Designing a minibinder for a carrier domain-containing protein

The target is a carrier domain-containing protein from Gammaproteobacteria, possibly a single domain of it.

Target sequence: MPRFGMRKTVHNFISDFLRDGDFHDDVSLESLGLDKADIMMLITRLEDEYGLTAFTSEEDKLLEQAVTANDLWKFLQEINRH

Starting binder, 89 residues: NPPPSAEEIEEEAEEEFEELQEELEEGGDAEELLQQAQQIFQKKMQQLMQQLKKAAAGGAAAITTTTSAITITYFYYVRVYKRVIKRLA

Folding the sequences together gives this model.
């Protein structure tokens, strides 16, 4: 079970989308040029990669409040616990 | 009445899928809710494809708006779909 897999996978999915891997995971996704639709597409693909699904309003709110790649990673960690 | 814009179609879809999610959480029939979600999605996609054809004549900004609405509508459908399938399993 590679621990670095999920965080790095999130970075790599965003990197592939942007065609640029030179960004810090704490930088705003909006400042990287990703809009709401882009973020929803990315998170859907990441959920499918790990076979994960959010089920609660609290989890939905966590995604709505996500601003950075690290926030998406934390969201995936949270829904992975269920 | 004028036909809805891509943004209006997306907003209506969001509201309709949220209602289905609420019914699911209240113990609604999962098979019935799946059929309703699929019907909503098919109708909204049909409307959005018509808007996309119009947007092709209206320029890049109209295309971007319509493709964003399609993506967001798809997200809400998938969220309901996955939750319904989990209930059926």
């Amino acid at each position: 079970m590679p621990r670095f897999g999920m965080r790095k996978t999130v970075h790599n999915f965003i990197s592939d989308f942007l065609r640029d891997g030179d960004f810090h995971d704490d930088v705003s996704l909006e400042s990287l040029g990703l809009d709401k639709a882009d973020i929803m597409m990315l998170i859907t693909r990441l959920e499918d990669e790990y076979g994960l699904t959010a089920f609660t309003s609290e989890e939905d709110k966590l995604l709505e409040q996500a601003v950075t790649a690290n926030d998406l990673w934390k969201f995936l960690q949270e829904i992975n616990r269920h | 009445n004028p036909p809805p814009s891509a943004e209006e179609i997306e907003e209506e879809a969001e509201e309709e899928f949220e209602e289905l999610q609420e019914e699911l959480e209240e113990g609604g029939d999962a098979e019935e809710l799946l059929q309703q979600a699929q019907q909503i999605f098919q109708k909204k996609m049909q409307q959005l494809m018509q808007q996309l054809k119009k947007a092709a004549a209206g320029g890049a900004a109209a295309i971007t708006t319509t493709t964003s609405a399609i993506t967001i509508t798809y997200f809400y459908y998938v969220r309901v779909y996955k939750r319904v399938i989990k209930r059926l399993a």

The target's site combines a nonpolar helical patch around A37, M40 and M41, a loop including A54 and F55, and acidic residues such as E47, D48 and D60. The binder meets it with helix 3. All structures and binding changes here are computed predictions, not laboratory measurements. Each step mutates the template, meaning the best design so far.

Problem. Binder F75 rests against target M40, while its helix 3 neighbour Y76 grazes target K36 and M40. Could F75L/Y76R give the binder a tighter predicted hold?

Solution. Yes, a tighter hold is predicted, and this becomes the template. L75 reaches target M40, M41 and T44. R76 meets target M40 and forms a salt bridge with E64, despite lying near positive K36. Binder R79 also gains a bridge to target E47. Better nonpolar fit and charge pairing may both contribute.

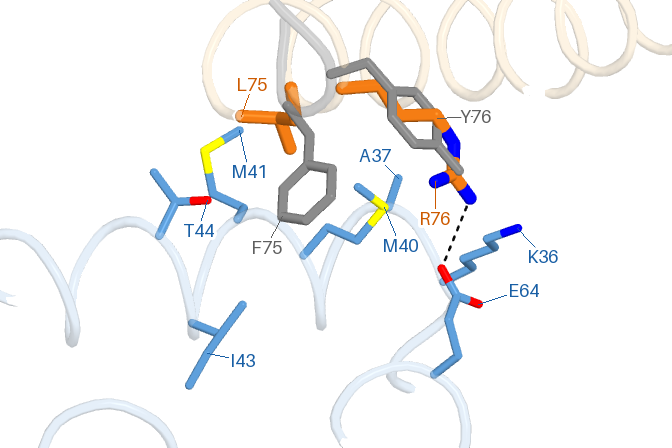
F75L/Y76R, with old side chains gray and new ones orange, near target residues in blue, including M40, M41, T44 and E64. Only one of the repeated predictions is pictured each time, with dashes for its possible hydrogen bonds; the text goes by what most predictions agree on, which may be fewer bonds.

Problem. On helix 3, R79 pairs with target E47 and D60, and K82 with target D48. If the binder carried R79H/K82Y, would its predicted binding get stronger?

Solution. No, it is predicted to weaken greatly, and the binder cannot be placed reliably. Removing two positive charges from an acidic surface is the likely cause.

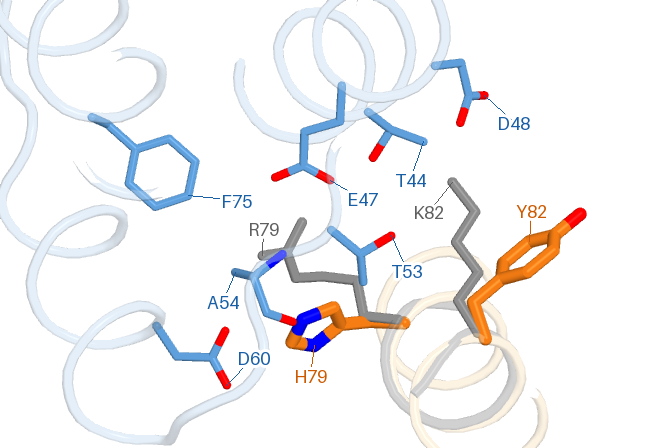
R79H/K82Y overlaid on the template's pose, near target E47, D48 and D60.

Problem. Binder E14, on helix 1, brushes target K36, and I72, on helix 3, sits against target K36, A37 and M40. Is predicted binding impaired by E14Y/I72Q?

Solution. Yes, modelled binding is impaired. Y14 only skims target E64. Q72 keeps the same neighbours, but its polar amide probably suits this largely nonpolar spot less well.

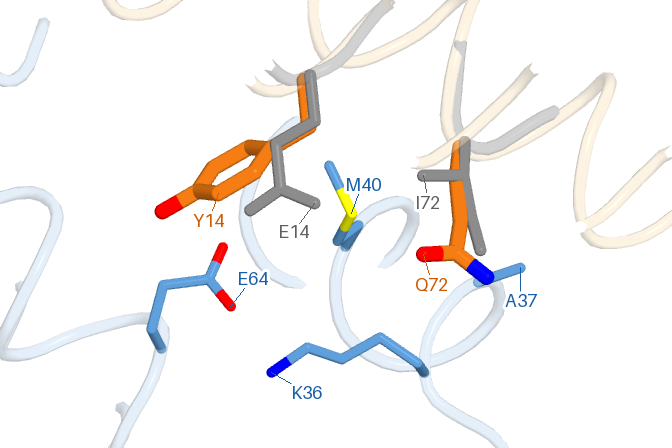
E14Y/I72Q with target K36, A37, M40 and E64.

Problem. Binder E18, on helix 1, has no lasting target contact, and K86, on helix 3, leans on target F55. Suppose we swap in E18K/K86R. Would that be a predicted upgrade?

Solution. Yes, a predicted upgrade, and both mutations join the template. K18 bridges to target E64, while R86 finds no regular partner. Reversing a negative charge near a target acid plausibly helps, though neither mutation is tested alone.

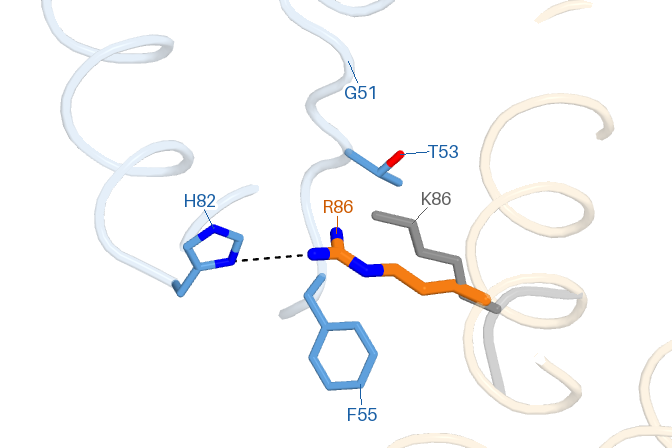
K86R with target G51, T53 and F55.

Problem. Binder L75 nestles against target M40, M41 and T44, while Y81, also on helix 3, has no stable target contact. L75V/Y81S: good idea or bad idea?

Solution. Bad idea; predicted binding drops sharply, leaving no dependable arrangement. Valine may be too short for the patch, and serine may destabilize the helix.

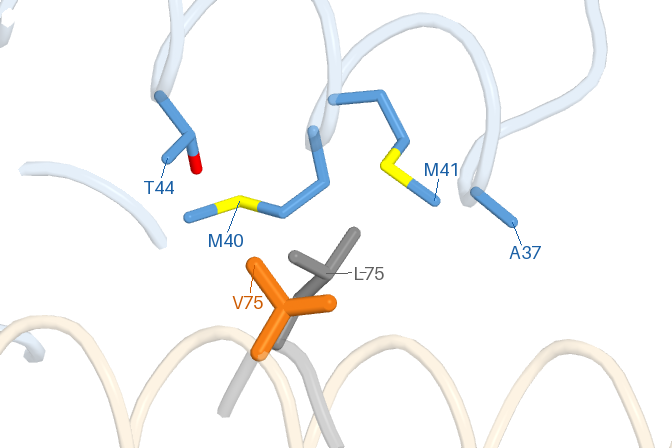
L75V with target M40, M41 and T44.

Problem. Binder F41, on helix 2, makes no consistent target contact, whereas L75 covers the target's methionine patch. Could F41Y/L75Q tighten the predicted hold?

Solution. No, a far looser hold is expected, and the binder's placement becomes uncertain. Burying a polar amide against methionines is probably costly, although F41Y may contribute.

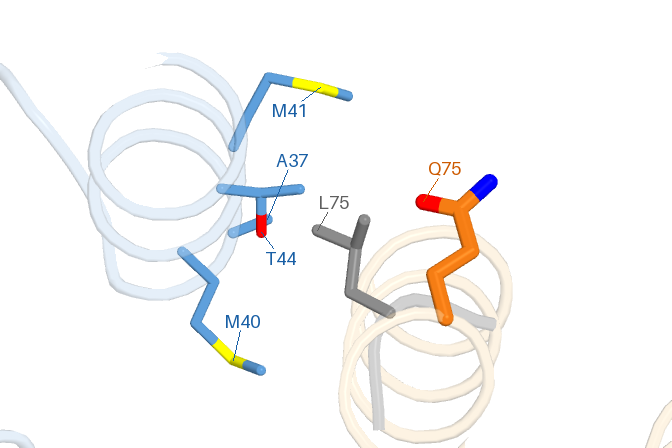
L75Q overlaid on the template's pose, near target M40, M41 and T44.

Problem. Binder E25, on helix 1, touches target T56 and hydrogen-bonds to S57. Binder I72 lies on target K36, A37 and M40. With E25K/I72P, would predicted binding get stronger?

Solution. No, it is predicted to weaken severely, with no convincing complex. Proline is the main suspect, since it lacks the backbone hydrogen that a helix needs for its bonding.

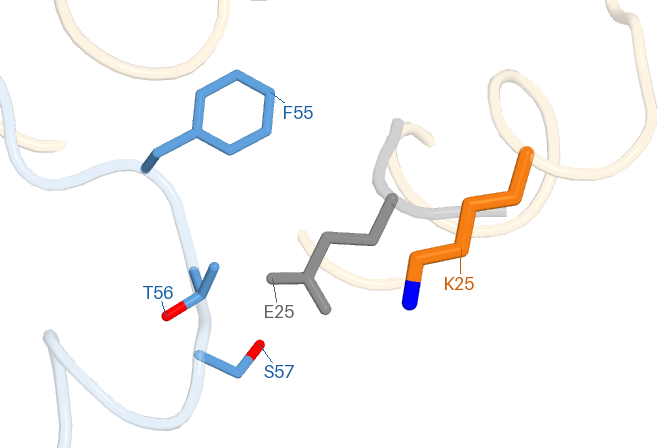
E25K overlaid on the template's pose, near target F55, T56 and S57.

Problem. Binder A57, on helix 2, has no regular target partner, and T71, on helix 3, touches target A37. Is predicted binding impaired by A57K/T71I?

Solution. Yes, computed binding is impaired. K57 remains unengaged, and I71 reaches target M41 as well as A37. These contacts do not explain the loss.

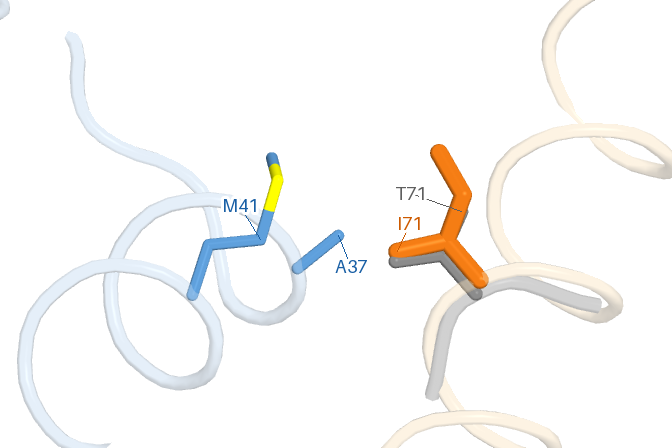
T71I with target A37 and M41.

Problem. Binder R83, on helix 3, lies against target A54 and F55, hydrogen-bonds to the A54 backbone and pairs with D60. Binder E25 holds target T56 and S57. Would swapping in E25K/R83I be a predicted upgrade?

Solution. No, the prediction is more of a wash, and the template stays. Both new residues settle on target F55. Binder K18 loses target E64, but it and binder Q21 gain contacts with target T56, which may compensate for the lost bonds.

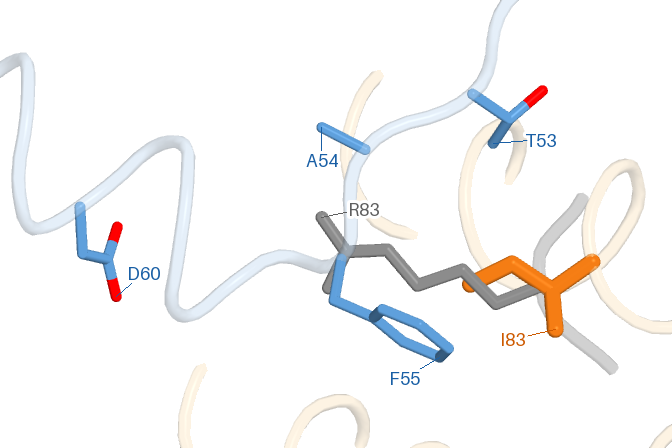
R83I with target A54, F55 and D60.

Problem. Binder I40, on helix 2, lacks a lasting target contact, and L75 meets target M40, M41 and T44. I40V/L75F: good idea or bad idea?

Solution. Bad idea; predicted binding drops. F75 touches the same residues, while binder R76 replaces K18 in bridging to target E64. The rigid ring may fit less well than leucine, or I40V may loosen the binder's own packing.

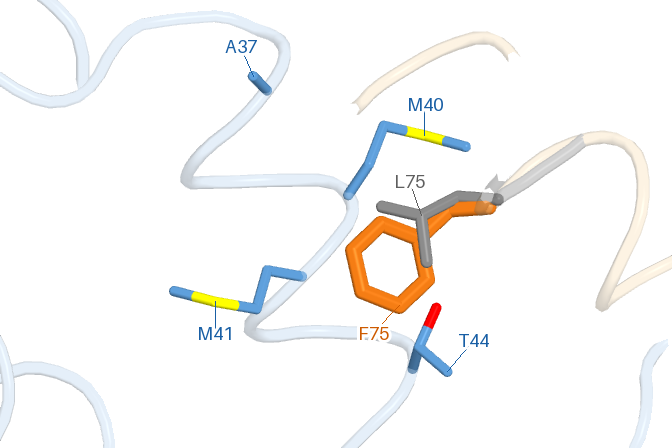
L75F with target M40, M41 and T44.

Problem. Binder Q21, on helix 1, hydrogen-bonds to the backbone of target F55, and binder R86 has no settled partner. Could Q21E/R86K give a tighter predicted hold?

Solution. No, the modelled hold stays similar, and the template is kept. E21 touches target T56 but approaches negative D60, and K86 grazes target T53. New bridges from binder R76 and R79 to target D60 and E59, respectively, may offset those lost from helix 1.

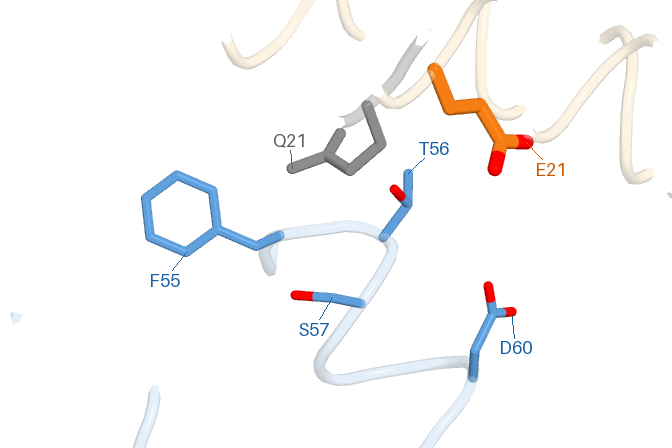
Q21E with target F55, T56 and D60.

Problem. Binder Q21 bonds to the target's F55 backbone, and I72 contacts target K36, A37 and M40. If the binder carried Q21V/I72M, would predicted binding strengthen?

Solution. No, it is expected to weaken greatly. M72 keeps the same neighbours, but V21 lets go of the loop, and binder E10 and T71 lose target K36 and A37, respectively. Valine's side chain cannot hydrogen-bond, which may matter, as may methionine's different shape.

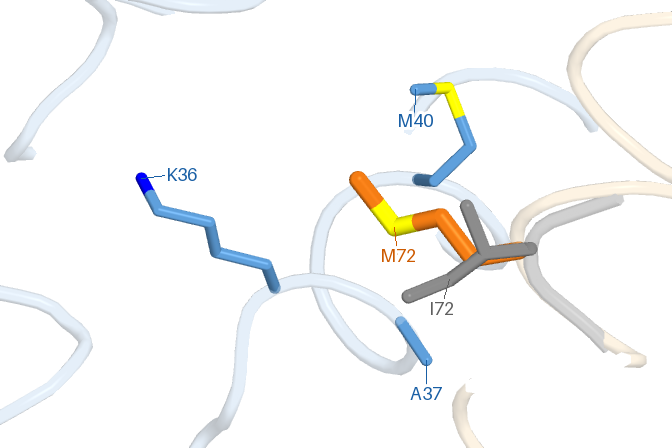
I72M with target K36, A37 and M40.

Problem. Take binder Q21 again, on the target's loop, together with L75 on the target's methionine patch. Is predicted binding impaired by Q21D/L75I?

Solution. Yes, predicted binding suffers. D21 loses the loop, I75 keeps target M40 and M41 but not T44, and helix 1 loses salt bridges. Aspartate may be too short, and isoleucine may branch too near the backbone.

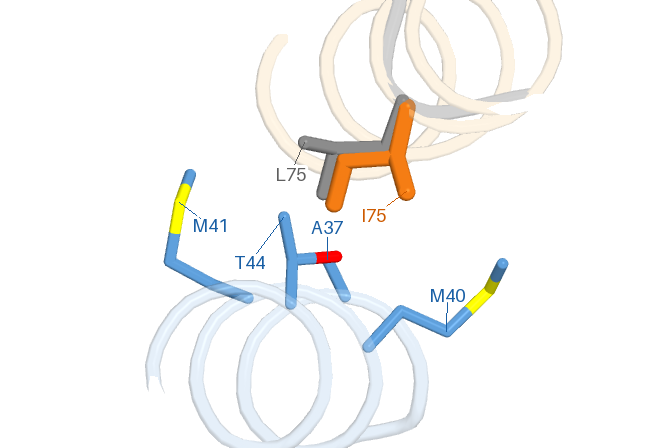
L75I with target M40, M41 and T44.

Problem. Binder Q21 and R83 both bond to the target loop's backbone, and R83 also pairs with target D60. Suppose we introduce Q21V/R83E. Is that a predicted upgrade?

Solution. No, a large predicted downgrade. V21 touches target T56, and E83 meets target F55 and hydrogen-bonds to T56, but the binder shifts and the D60 bridge disappears. Charge repulsion is plausible, though Q21V also appears in another large loss.

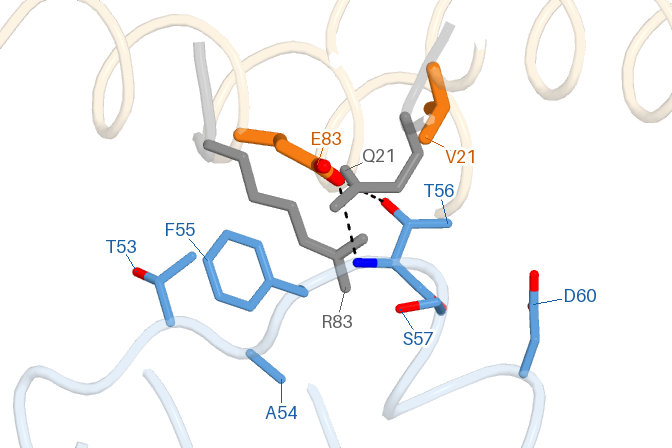
Q21V/R83E with target F55, T56 and D60.

Problem. Binder T71 sits against target A37, while binder R86 has no persistent contact. T71Y/R86Q: good idea or bad idea?

Solution. Bad idea; predicted binding falls steeply, and no trustworthy placement emerges. Tyrosine may be too bulky here, and glutamine removes a positive charge from a binder facing an acidic target.

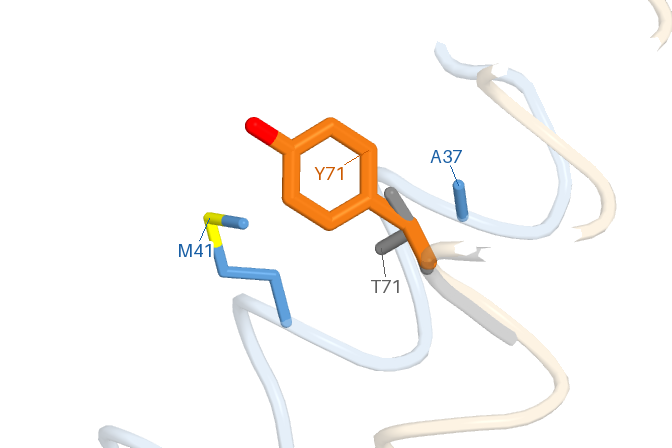
T71Y with target A37 and M41.

Problem. On helix 3, S68 lightly brushes target D35 and A37, and R79 bridges to target E47 and D60. Could S68I/R79H tighten the predicted hold?

Solution. No, the computed hold is far looser, with no clear docking arrangement. This is another large loss involving R79H, suggesting that a shorter, mostly neutral histidine cannot replace arginine between these acids.

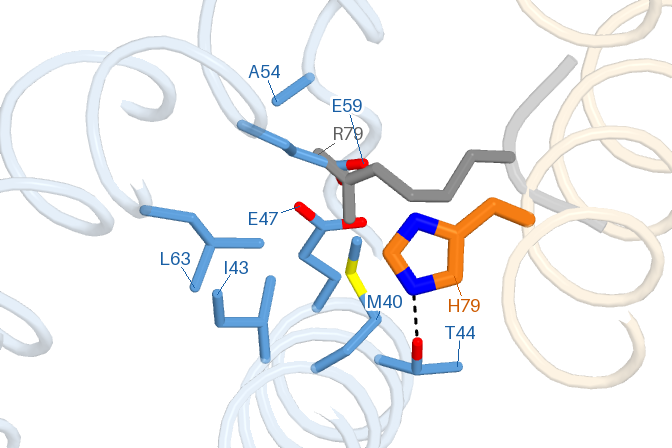
R79H with target T44, E47 and E59.

Problem. Neither binder K54, on helix 2, nor V78, on helix 3, contacts the target consistently. If the binder carried K54I/V78Y, would its predicted binding get stronger?

Solution. Yes, it is predicted to get much stronger, and this becomes the template. I54 stays unengaged, but Y78 lies against target T44 and D48 and hydrogen-bonds to D48. Binder R79 gains a hydrogen bond to target T44, and binder K82 adds target E47 and the L52 backbone, although binder Q21 loses its loop bond. Tyrosine probably spans a gap that valine cannot, but a contribution from I54 is not excluded.

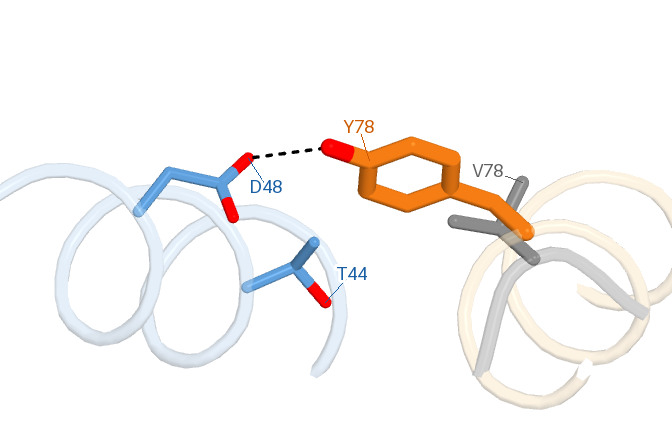
V78Y with target T44 and D48.

Problem. Binder E14 now pairs with target K36 while lying near E64. Binder R83 contacts target T53, A54 and D60. Is predicted binding impaired by E14R/R83K?

Solution. Yes, modelled binding is impaired. R14 gives up the bridge and only grazes target E64. K83 keeps target D60 and touches F55, but loses the A54 backbone bond. Either lost interaction could be responsible.

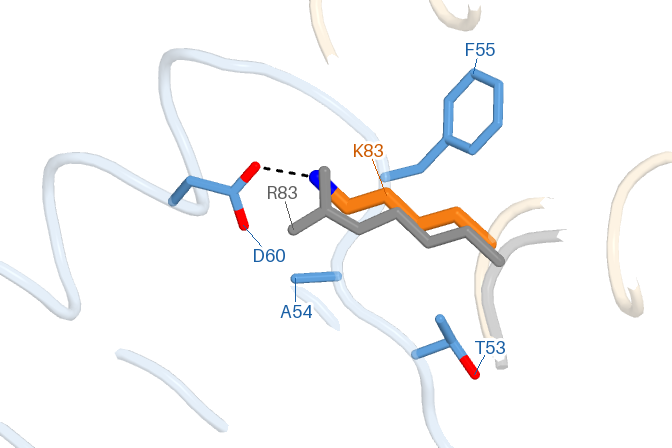
R83K with target T53, A54, F55 and D60.

The best design carries E18K/K54I/F75L/Y76R/V78Y/K86R and is predicted to bind far better than the start, with a confidently modelled interface.

Final sequence: NPPPSAEEIEEEAEEEFKELQEELEEGGDAEELLQQAQQIFQKKMQQLMQQLKIAAAGGAAAITTTTSAITITYLRYYRVYKRVIRRLA

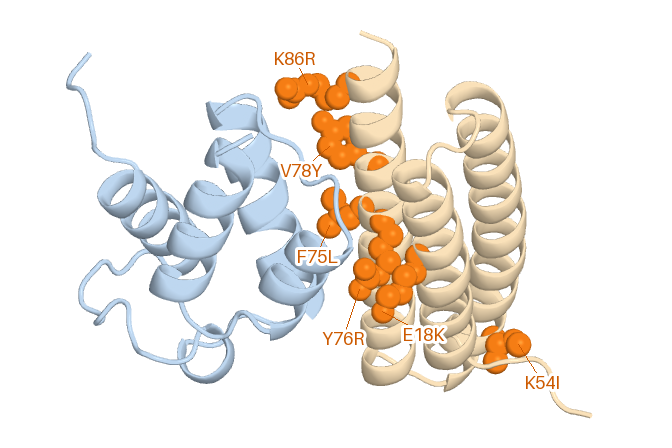
The final complex, with the target pale blue, the binder pale orange and side chains that differ from the start as orange spheres.

What does this target want? Because mutations come in pairs, individual preferences are inferences. The predictions favor a binder whose helix 3 fits the target's A37, M40 and M41 patch with a small threonine at 71, isoleucine at 72 and leucine at 75. Beside these, they favor tyrosine at 78, offering a ring to target T44 and a hydrogen bond to D48.

Around that centre, they favor long, positive binder side chains: R79 and K82 toward target E47 and D48, K18 toward target E64, and R76 against target M40. Binder R83 links the target's loop and D60, although isoleucine is tolerated there alongside E25K. Binder acids have a place too, with E10 and E14 facing target K36.

The predictions disfavor designs with proline or glutamine at binder position 72, larger residues at 71, the tested replacements for leucine at 75, histidine at 79, glutamate at 83 or valine at 21. Touching the same target residues, or even more of them, does not ensure better predicted binding; shape and charge appear to matter as well.